# Designing a helical binder against the basic, tryptophan-bearing face of a DUF3127 protein

The site poses a mixed chemical problem. Exposed tryptophan and leucine side chains want to be buried under something greasy, yet arginines surround them and ask for negative charge or a flat partner. A binder has to serve both demands from the same few helices, without placing charge where the surface is oily or grease where it is not.

The target is a DUF3127 domain-containing protein from unclassified Prevotella. Every structure and every outcome below is computed by a structure prediction model, not measured, so real binding may differ.

Target sequence: MDNLKVKKIMPLQTGVSERGEWKSREVILEEIDERIQYPNQYLVRFTADRVNLVDSIKEGDTVSCHWSSRVREYRTKDGREMAAQELNGWGVKKENV

Starting binder sequence: SSWLYEAIRENLRMLLEEYRDHPDDYDYYIDFLEQMRDAIRQDGLSEEERRRALAMVEAAIALLKQGDPAAFAVIRAFLNQ

Here is the predicted structure of the unmutated complex.
């Protein structure tokens, strides 16, 4: 998807699992339309070494971004079935405007 | 080559590094390649780039599902093009 504003770059998250150190970073991207108060927004998650891609962008940039879309199903502690939309980022590039 | 094609190649290099450190995590690599297959269908690839990337990804997924590490040789061959 092209022509997205970097609205916010969330803090880097890190931890240690059975696979070793993990890291992730989320970015809020927003469609650009000056006539609309609340354009469509996308929460894109970059994980592992793909976190390094976020270093090439800053808040306020116009970017192109590619993601894979997955639905993660899970069950709450009280047994309710839930689903979350996940956008897994694997490419982001500052646009020349 | 398109910036999408270079992003695919960089993600495959990252995958090979992860495989070196976690050589038995085949379910993770299958899921990663299945996500990449979906991404290859997006705009920004030439017909030739898409055909090459799809051929590689489908072959690698099939080999991984058989438990065959030759999948990573297929990936390396693609990166050497």
């Amino acid at each position: 998807m092209d022509n997205l504003k970097v609205k916010k770059i969330m803090p880097l998250q890190t931890g240690v699992s059975e696979r070793g150190e993990w890291k992730s970073r989320e970015v809020i991207l927003e469609e650009i339309d000056e006539r609309i108060q609340y354009p469509n927004q996308y929460l894109v998650r970059f994980t592992a070494d793909r976190v390094n891609l976020v270093d090439s962008i800053k808040e306020g940039d116009t970017v192109s971004c590619h993601w894979s879309s997955r639905v993660r199903e899970y069950r709450t502690k009280d047994g309710r079935e839930m689903a979350a939309q996940e956008l897994n980022g694997w490419g982001v590039k500052k646009e020349n405007v | 080559s398109s910036w999408l094609y270079e992003a695919i190649r960089e993600n495959l290099r990252m995958l090979l590094e992860e495989y070196r450190d976690h050589p038995d995590d085949y379910d993770y690599y299958i899921d990663f390649l299945e996500q990449m297959r979906d991404a290859i269908r997006q705009d920004g690839l030439s017909e030739e780039e898409r055909r090459r990337a799809l051929a590689m990804v489908e072959a690698a997924i099939a080999l991984l599902k058989q438990g065959d590490p030759a999948a990573f040789a297929v990936i390396r061959a693609f990166l050497n093009q």

On the target, Trp90 and Leu53 form the greasy part. Arg19, Arg50 and Arg70 supply positive charge around it, and Asp49 is a lone acid nearby. The starting binder, an 81-residue minibinder, lays helix 1 along Trp90 and the strand that follows it, while helix 2 reaches Ser68, Arg70 and Asn88. Each trial below is compared with the parent, the best design so far.

## Trial 1: phenylalanine in place of Trp3, glutamate in place of Asn11

With both swaps on helix 1, predicted affinity falls steeply, and the parent stays. In the parent, Trp3 covers the target's Ser64, His66, Gly91, Val92 and Lys93, while Asn11 touches Arg50 and Trp90 and its side chain hydrogen-bonds to Trp90's backbone. The variant is no longer placed reliably on the site. Phenylalanine's smaller ring probably covers less of that broad patch, but the two swaps cannot be separated.

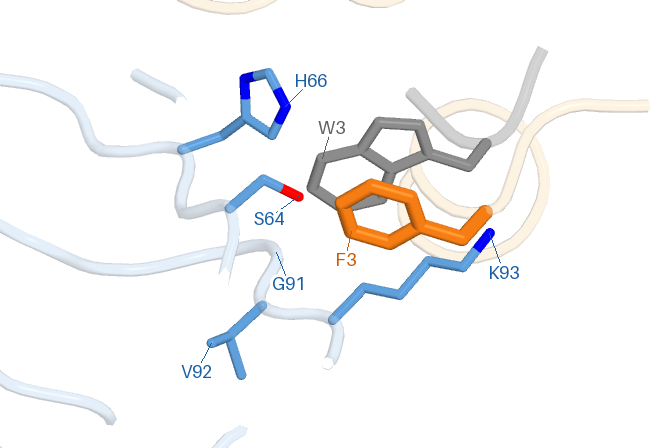
Close-up of phenylalanine (new, orange) in place of the binder's Trp3 (old, gray), with the target's Ser64, His66, Gly91, Val92 and Lys93 in blue. In every panel, a dashed line is a polar contact in that particular model; the discussion ignores those that don't recur across predictions.

## Trial 2: glutamine in place of Glu34

This single swap on helix 2 leaves predicted affinity about level, and the parent is kept. Glu34 only grazes the target's Arg70, and Gln34 makes no lasting contact at all. The likely reason is that so slight a touch contributes little, even between opposite charges.

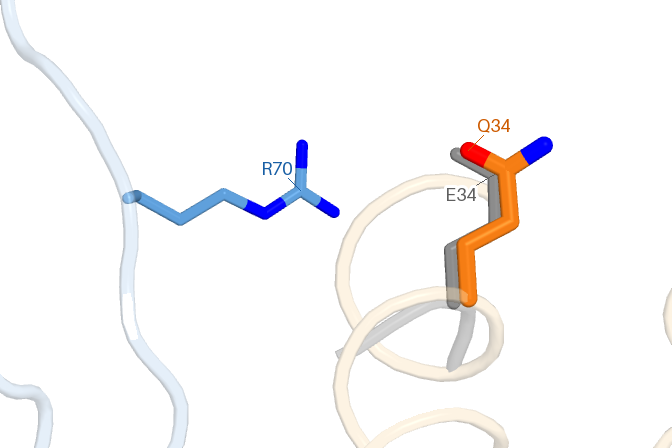
Close-up of glutamine in place of the binder's Glu34, with the target's Arg70.

## Trial 3: methionine in place of Ala7, glutamate in place of Gln35

Together these swaps outperform the parent in silico, and the new design becomes the parent. On helix 1, Ala7 touches only the target's Trp90, whereas Met7 reaches Leu53, Trp90 and Gly91. On helix 2, Gln35 contacts Ser68 and Arg70 and hydrogen-bonds to Asn88, while Glu35 keeps only Ser68. Asn11 also gains a hydrogen bond to Arg50. Methionine's longer greasy chain plausibly helps by covering more of the oily surface, though its share of the gain is not isolated.

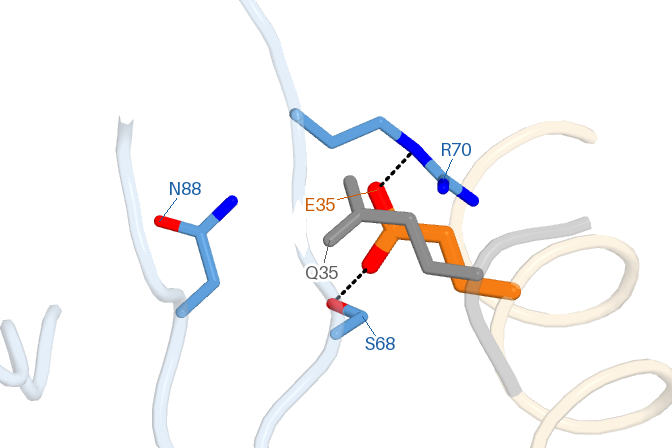
Close-up of glutamate in place of the binder's Gln35, with the target's Ser68, Arg70 and Asn88.

## Trial 4: phenylalanine in place of Glu17, glutamate in place of Phe32

The pair underperforms the parent in silico by a wide margin and is not carried forward. Glu17, on helix 1, sits near the target's Asp49 in the starting design, an uncomfortable pairing of like charges. Phe32, on helix 2, just brushes Arg50. Removing an acid near Asp49 and adding one near Arg50 both look reasonable on charge alone, yet the model loses its confident placement. The contacts do not explain why, or which swap is responsible.

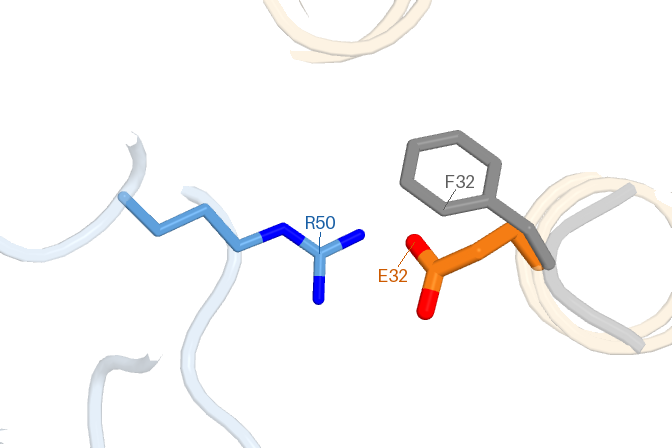
Close-up of glutamate in place of the binder's Phe32, laid onto the earlier design's pose, with the target's Arg50.

## Trial 5: aspartate in place of Glu10, aspartate in place of Glu35

Predicted affinity falls with these two swaps, and the parent stays. Position 10, on helix 1, touches nothing before or after. At position 35, the contact with the target's Ser68 gives way to one with Trp90. Phe32 and Met36 also gain Trp90, but Leu4 and Ile8 lose it, and Met14 loses Leu53. Aspartate is one carbon shorter than glutamate, which may be why the Ser68 contact goes.

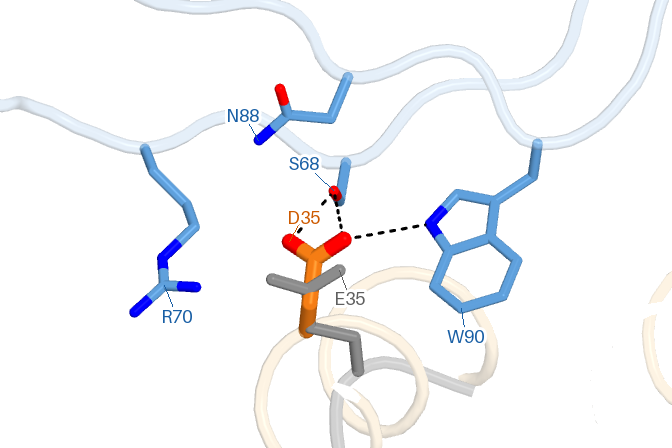
Close-up of aspartate in place of the binder's Glu35, with the target's Ser68, Arg70, Asn88 and Trp90.

## Trial 6: alanine in place of Glu10, aspartate in place of Glu35, aspartate in place of Pro69

This trio also underperforms the parent in silico and is set aside. Positions 10 and 69 have no lasting target contact in either design. Asp35 trades Ser68 for a salt bridge with the target's Arg70, while Leu4 loses Trp90 and Met14 loses Leu53. The new salt bridge evidently does not make up the difference. The shorter acid may again be costing the Ser68 contact, but three swaps came together.

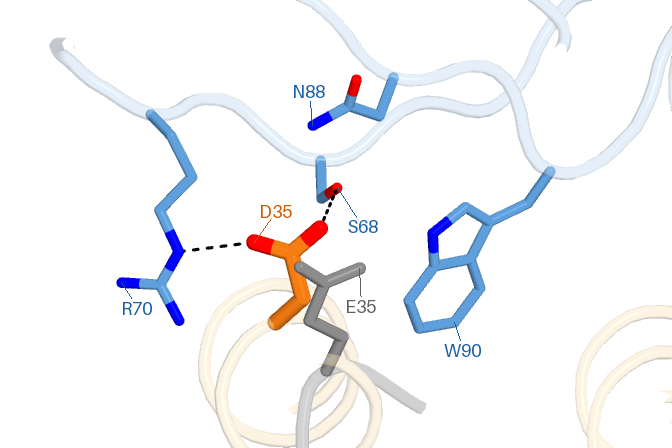
Close-up of aspartate in place of the binder's Glu35, with the target's Ser68, Arg70, Asn88 and Trp90.

## Trial 7: phenylalanine in place of Leu4, aspartate in place of Met7, serine in place of Glu18

Predicted affinity drops sharply with these three helix 1 swaps, so the parent is unchanged. There, Leu4 lies against the target's His66 and Trp90, Met7 against Leu53, Trp90 and Gly91, and Glu18 forms a salt bridge with Arg19. None of these contacts can be relied on in the variant. A charged aspartate is a poor match for the oily surface under Met7, a likely contributor, though the trial does not isolate it.

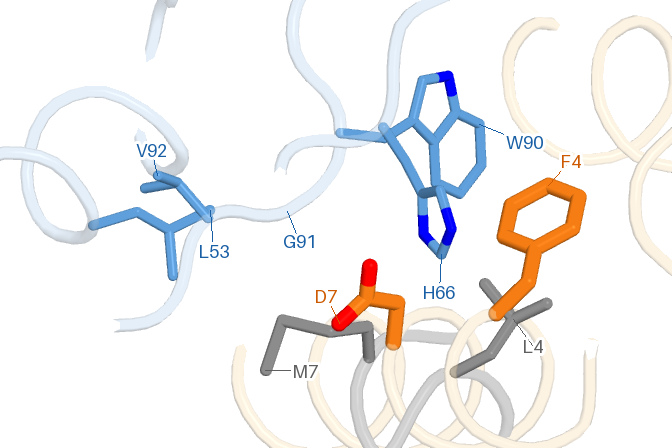
Close-up of aspartate in place of the binder's Met7 and phenylalanine in place of its Leu4, with the target's Leu53, His66, Trp90, Gly91 and Val92.

## Trial 8: valine in place of Asn11, aspartate in place of His22

The two swaps bring a large fall in predicted affinity, and the parent remains. Asn11 hydrogen-bonds to the target's Arg50 and, through its side chain, to the backbone of Trp90. His22, in the loop after helix 1, rests on Arg19. The variant has no dependable pose. Valine's side chain cannot form hydrogen bonds, while an acid near Arg19 should suit the charge, so the contacts leave the cause open.

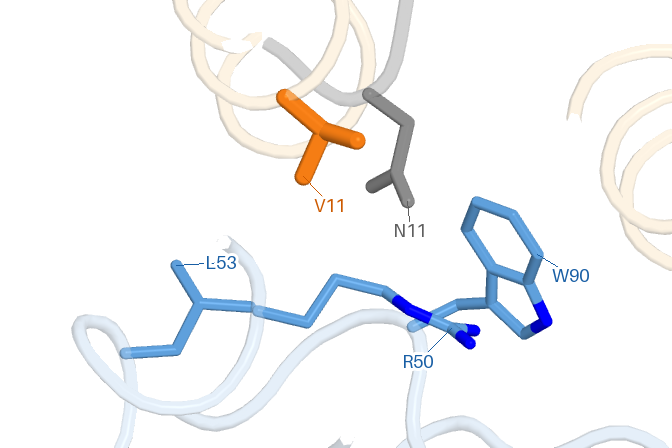
Close-up of valine in place of the binder's Asn11, with the target's Arg50, Leu53 and Trp90.

## Trial 9: glutamine in place of Asp25, aspartate in place of Glu35

This combination scores below the parent in predicted affinity and is dropped. In the loop, Asp25 holds the target's Arg19 by a salt bridge, whereas Gln25 offers only a side-chain hydrogen bond to Arg19's backbone. Glu18 and His22 lose Arg19 too, and Leu4 loses Trp90. Asp35 gives up Ser68 and gains a salt bridge with Arg70. Neutral glutamine cannot answer Arg19's charge, which may account for part of the loss.

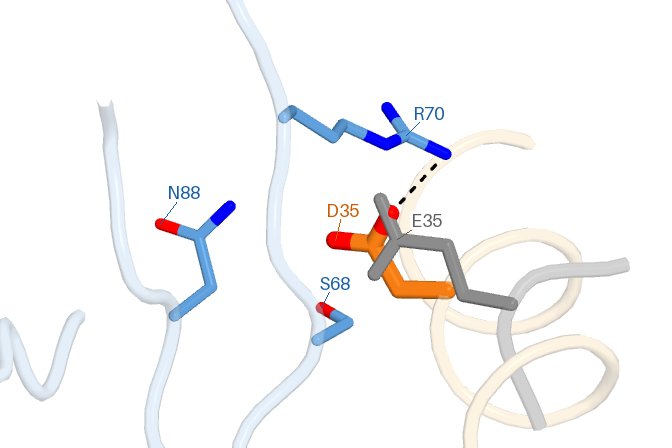
Close-up of aspartate in place of the binder's Glu35, with the target's Ser68, Arg70 and Asn88.

## Trial 10: phenylalanine in place of Leu4, glycine in place of Asp43, threonine in place of Ser46

Predicted affinity rises with this set, which becomes the parent. Phe4 covers the same target residues as Leu4, His66 and Trp90. In the loop after helix 2, Asp43 has no contact, while Gly43 hydrogen-bonds to His66 through its own backbone. Position 46 stays clear of the target. Phe32 and Glu35 gain Trp90 as Met7 and Ile8 lose it. An aromatic ring suits the aromatic pair under position 4, a plausible but unisolated source of the gain.

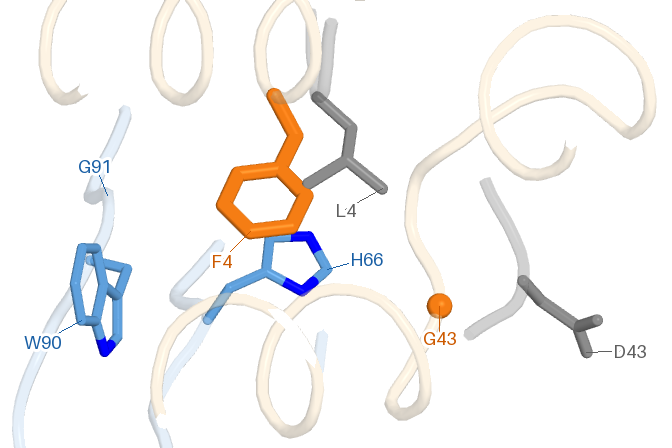
Close-up of phenylalanine in place of the binder's Leu4 and glycine in place of its Asp43, with the target's His66, Trp90 and Gly91.

## Trial 11: histidine in place of Met7, asparagine in place of Phe32, glutamate in place of Asp38

The three swaps fall far short of the parent in silico, and it stays. Met7 covers the target's Leu53 and Gly91, Phe32 lies on Trp90, and Asp38 forms a salt bridge with Arg70. The variant's placement is not trustworthy. Two greasy side chains become polar over an oily surface, which probably hurts, whereas glutamate at 38 at least keeps the charge.

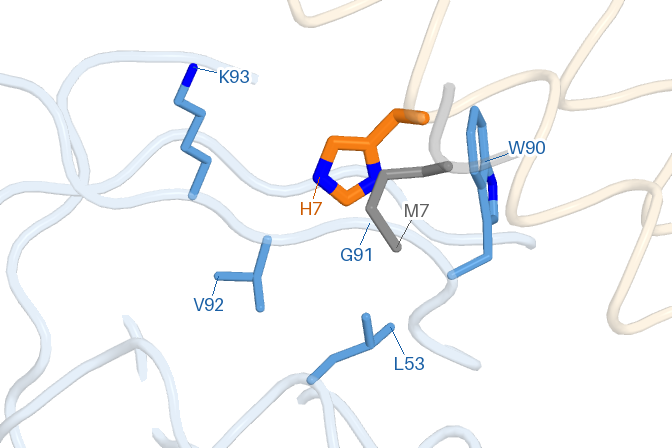
Close-up of histidine in place of the binder's Met7, with the target's Leu53, Trp90, Gly91, Val92 and Lys93.

## Trial 12: lysine in place of Glu10, valine in place of Asn11

The pair outperforms the parent in silico and replaces it. Glu10 touches nothing, but Lys10 lies against the target's Leu53, probably through the greasy stretch of its long side chain. Val11 keeps the contacts with Arg50 and Trp90 while giving up both of Asn11's hydrogen bonds. Gly43 also loses its bond to His66. The same valine appeared in Trial 8's heavy loss, so those hydrogen bonds do not seem essential, at least in this background.

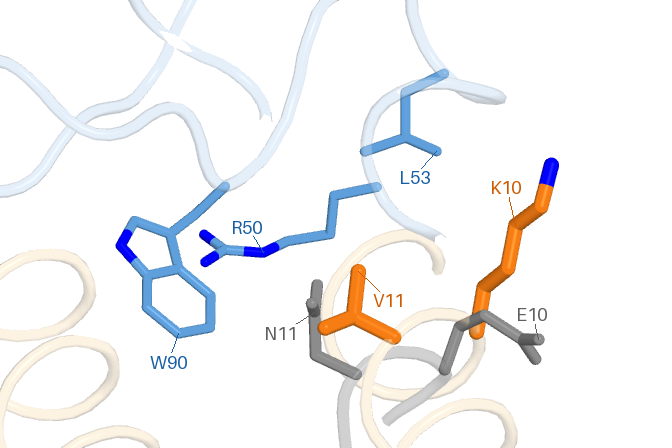
Close-up of valine in place of the binder's Asn11 and lysine in place of its Glu10, with the target's Arg50, Leu53 and Trp90.

## Trial 13: aspartate in place of Met7, aspartate in place of Glu18, arginine in place of Met36

Predicted affinity falls heavily, and the parent holds. Met7 covers the target's Leu53 and Gly91, Met36 on helix 2 lies on Trp90, and Glu18 is only marginally in touch with Arg19. Confidence in the pose disappears. Charge replaces grease at both methionines, the likeliest reason, though their effects are not separated.

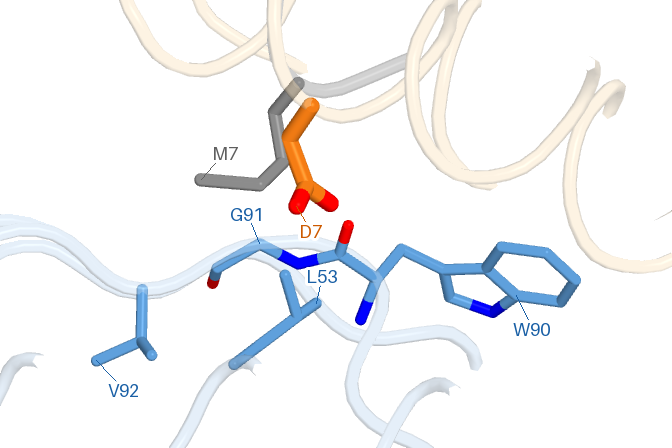
Close-up of aspartate in place of the binder's Met7, laid onto the earlier design's pose, with the target's Leu53, Trp90, Gly91 and Val92.

## Trial 14: valine in place of Tyr28

This lone swap at the start of helix 2 causes a large drop in predicted affinity, and the parent is retained. Both Tyr28 and Val28 touch the target's Arg19, so the contact survives in name, while Glu35 loses Arg70. Valine is smaller and lacks an aromatic ring to lay against arginine, which may be what matters. Since nothing else changed, the loss belongs to this swap.

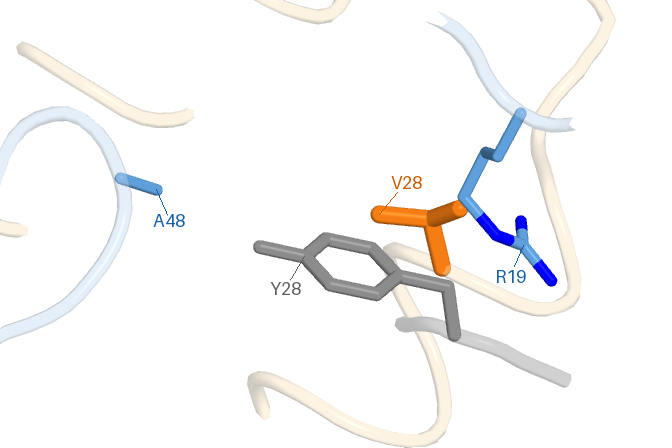
Close-up of valine in place of the binder's Tyr28, with the target's Arg19 and Ala48.

## Trial 15: arginine in place of Glu17

Predicted affinity rises with this one swap, and the variant becomes the parent. Neither Glu17 nor Arg17 has a lasting target contact, so the contacts do not explain the gain. Charge acting at a distance is one possibility: the swap takes an acid out of the wider neighborhood of the target's Asp49 and puts a base there.

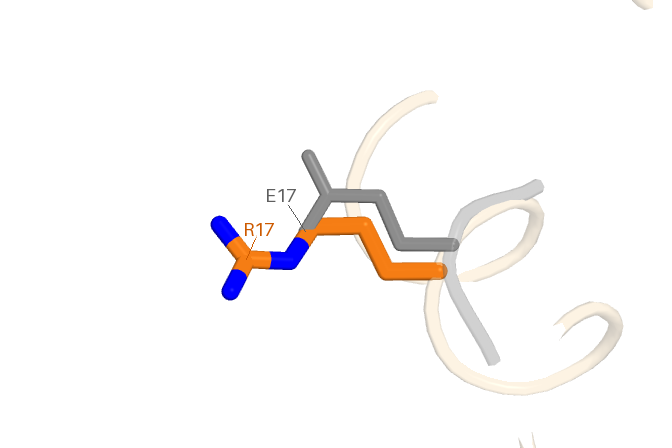
Close-up of arginine in place of the binder's Glu17, with no target residue near enough to be drawn.

## Trial 16: asparagine in place of Asp38

Predicted affinity hardly moves, and the parent is kept. Asp38, on helix 2, forms a salt bridge with the target's Arg70, which Asn38 cannot do; it merely skims Ser68. Gln42 also loses its hydrogen bond to Trp67's backbone. However, the binder's Asp31 and Glu35 both pick up salt bridges with Arg70, and these neighboring acids probably compensate.

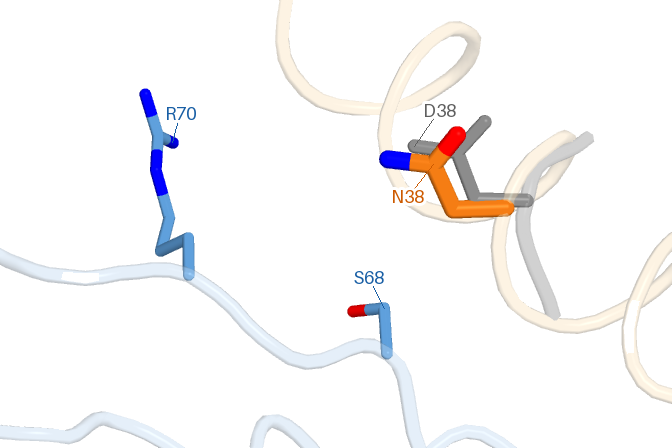
Close-up of asparagine in place of the binder's Asp38, with the target's Ser68 and Arg70.

## Trial 17: lysine in place of Tyr28, tyrosine in place of Glu35

The two helix 2 swaps leave the design far behind the parent in silico, and they are not adopted. Tyr28 lies on the target's Arg19. Glu35 hydrogen-bonds to Ser68 and Asn88 and also touches Arg70 and Trp90. No reliable pose remains. Lysine brings positive charge toward Arg19, a likely source of repulsion, but the change at 35 may matter as much.

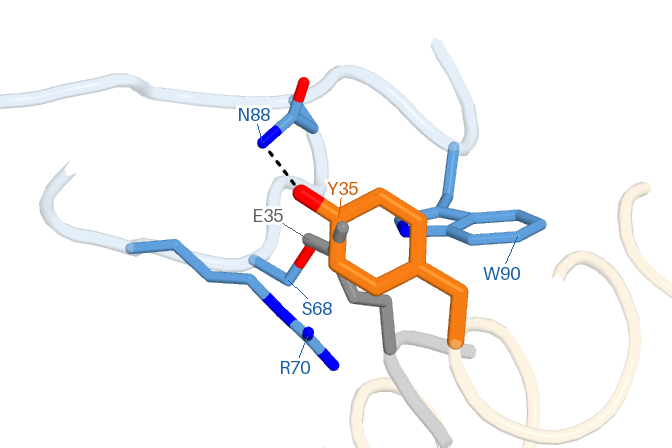
Close-up of tyrosine in place of the binder's Glu35, with the target's Ser68, Arg70, Asn88 and Trp90.

## The final design

The parent set in Trial 15 is the overall best, with predicted affinity far above the starting design. It carries Phe4, Met7, Lys10, Val11, Arg17, Glu35, Gly43 and Thr46.

Final binder sequence: SSWFYEMIRKVLRMLLREYRDHPDDYDYYIDFLEEMRDAIRQGGLTEEERRRALAMVEAAIALLKQGDPAAFAVIRAFLNQ

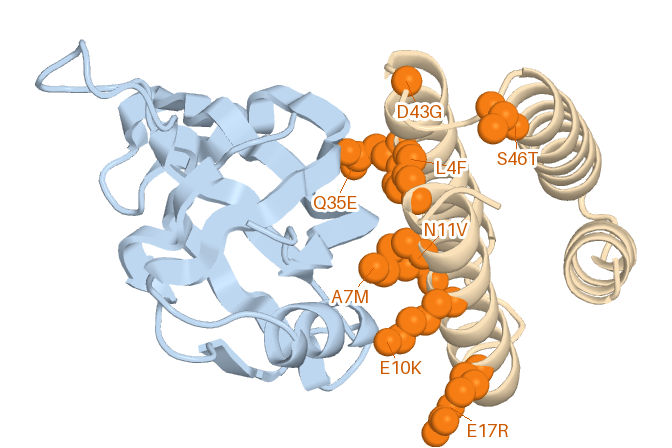
The whole final complex, with the target in pale blue, the binder in pale orange, and the side chains that differ from the start as orange spheres.

## What this target wants from a binder

The predictions favor a greasy, partly aromatic cover over the target's Trp90 and Leu53. Binder positions 4, 7, 11, 32 and 36 supply most of it. Position 7 gives the most consistent warning: aspartate, tried twice, and histidine, tried once, each appear in a heavy loss, though always with other swaps. Phenylalanine at 4 and valine at 11 each appear in both a loss and a gain, so they look acceptable in the right company. Trp3 is best kept, since its one replacement, also in a pair, fares badly.

Around Arg19, the predictions favor an aromatic side chain at 28, where valine alone is costly, and an acid at 25, on the weaker evidence of a paired swap. Facing Ser68, Arg70 and Asn88, glutamate is the best choice seen at 35. Aspartate there accompanies a loss three times, even when it gains a salt bridge with Arg70, so reach seems to matter as well as charge. The acid at 38 appears replaceable while other acids stand near Arg70.

At the rim, lysine at 10 can lie along Leu53, and arginine at 17 helps by itself for reasons the contacts do not show. The things to avoid are polar or charged side chains over the oily center, a small side chain at 28, and positive charge facing Arg19, this last resting on a single paired trial.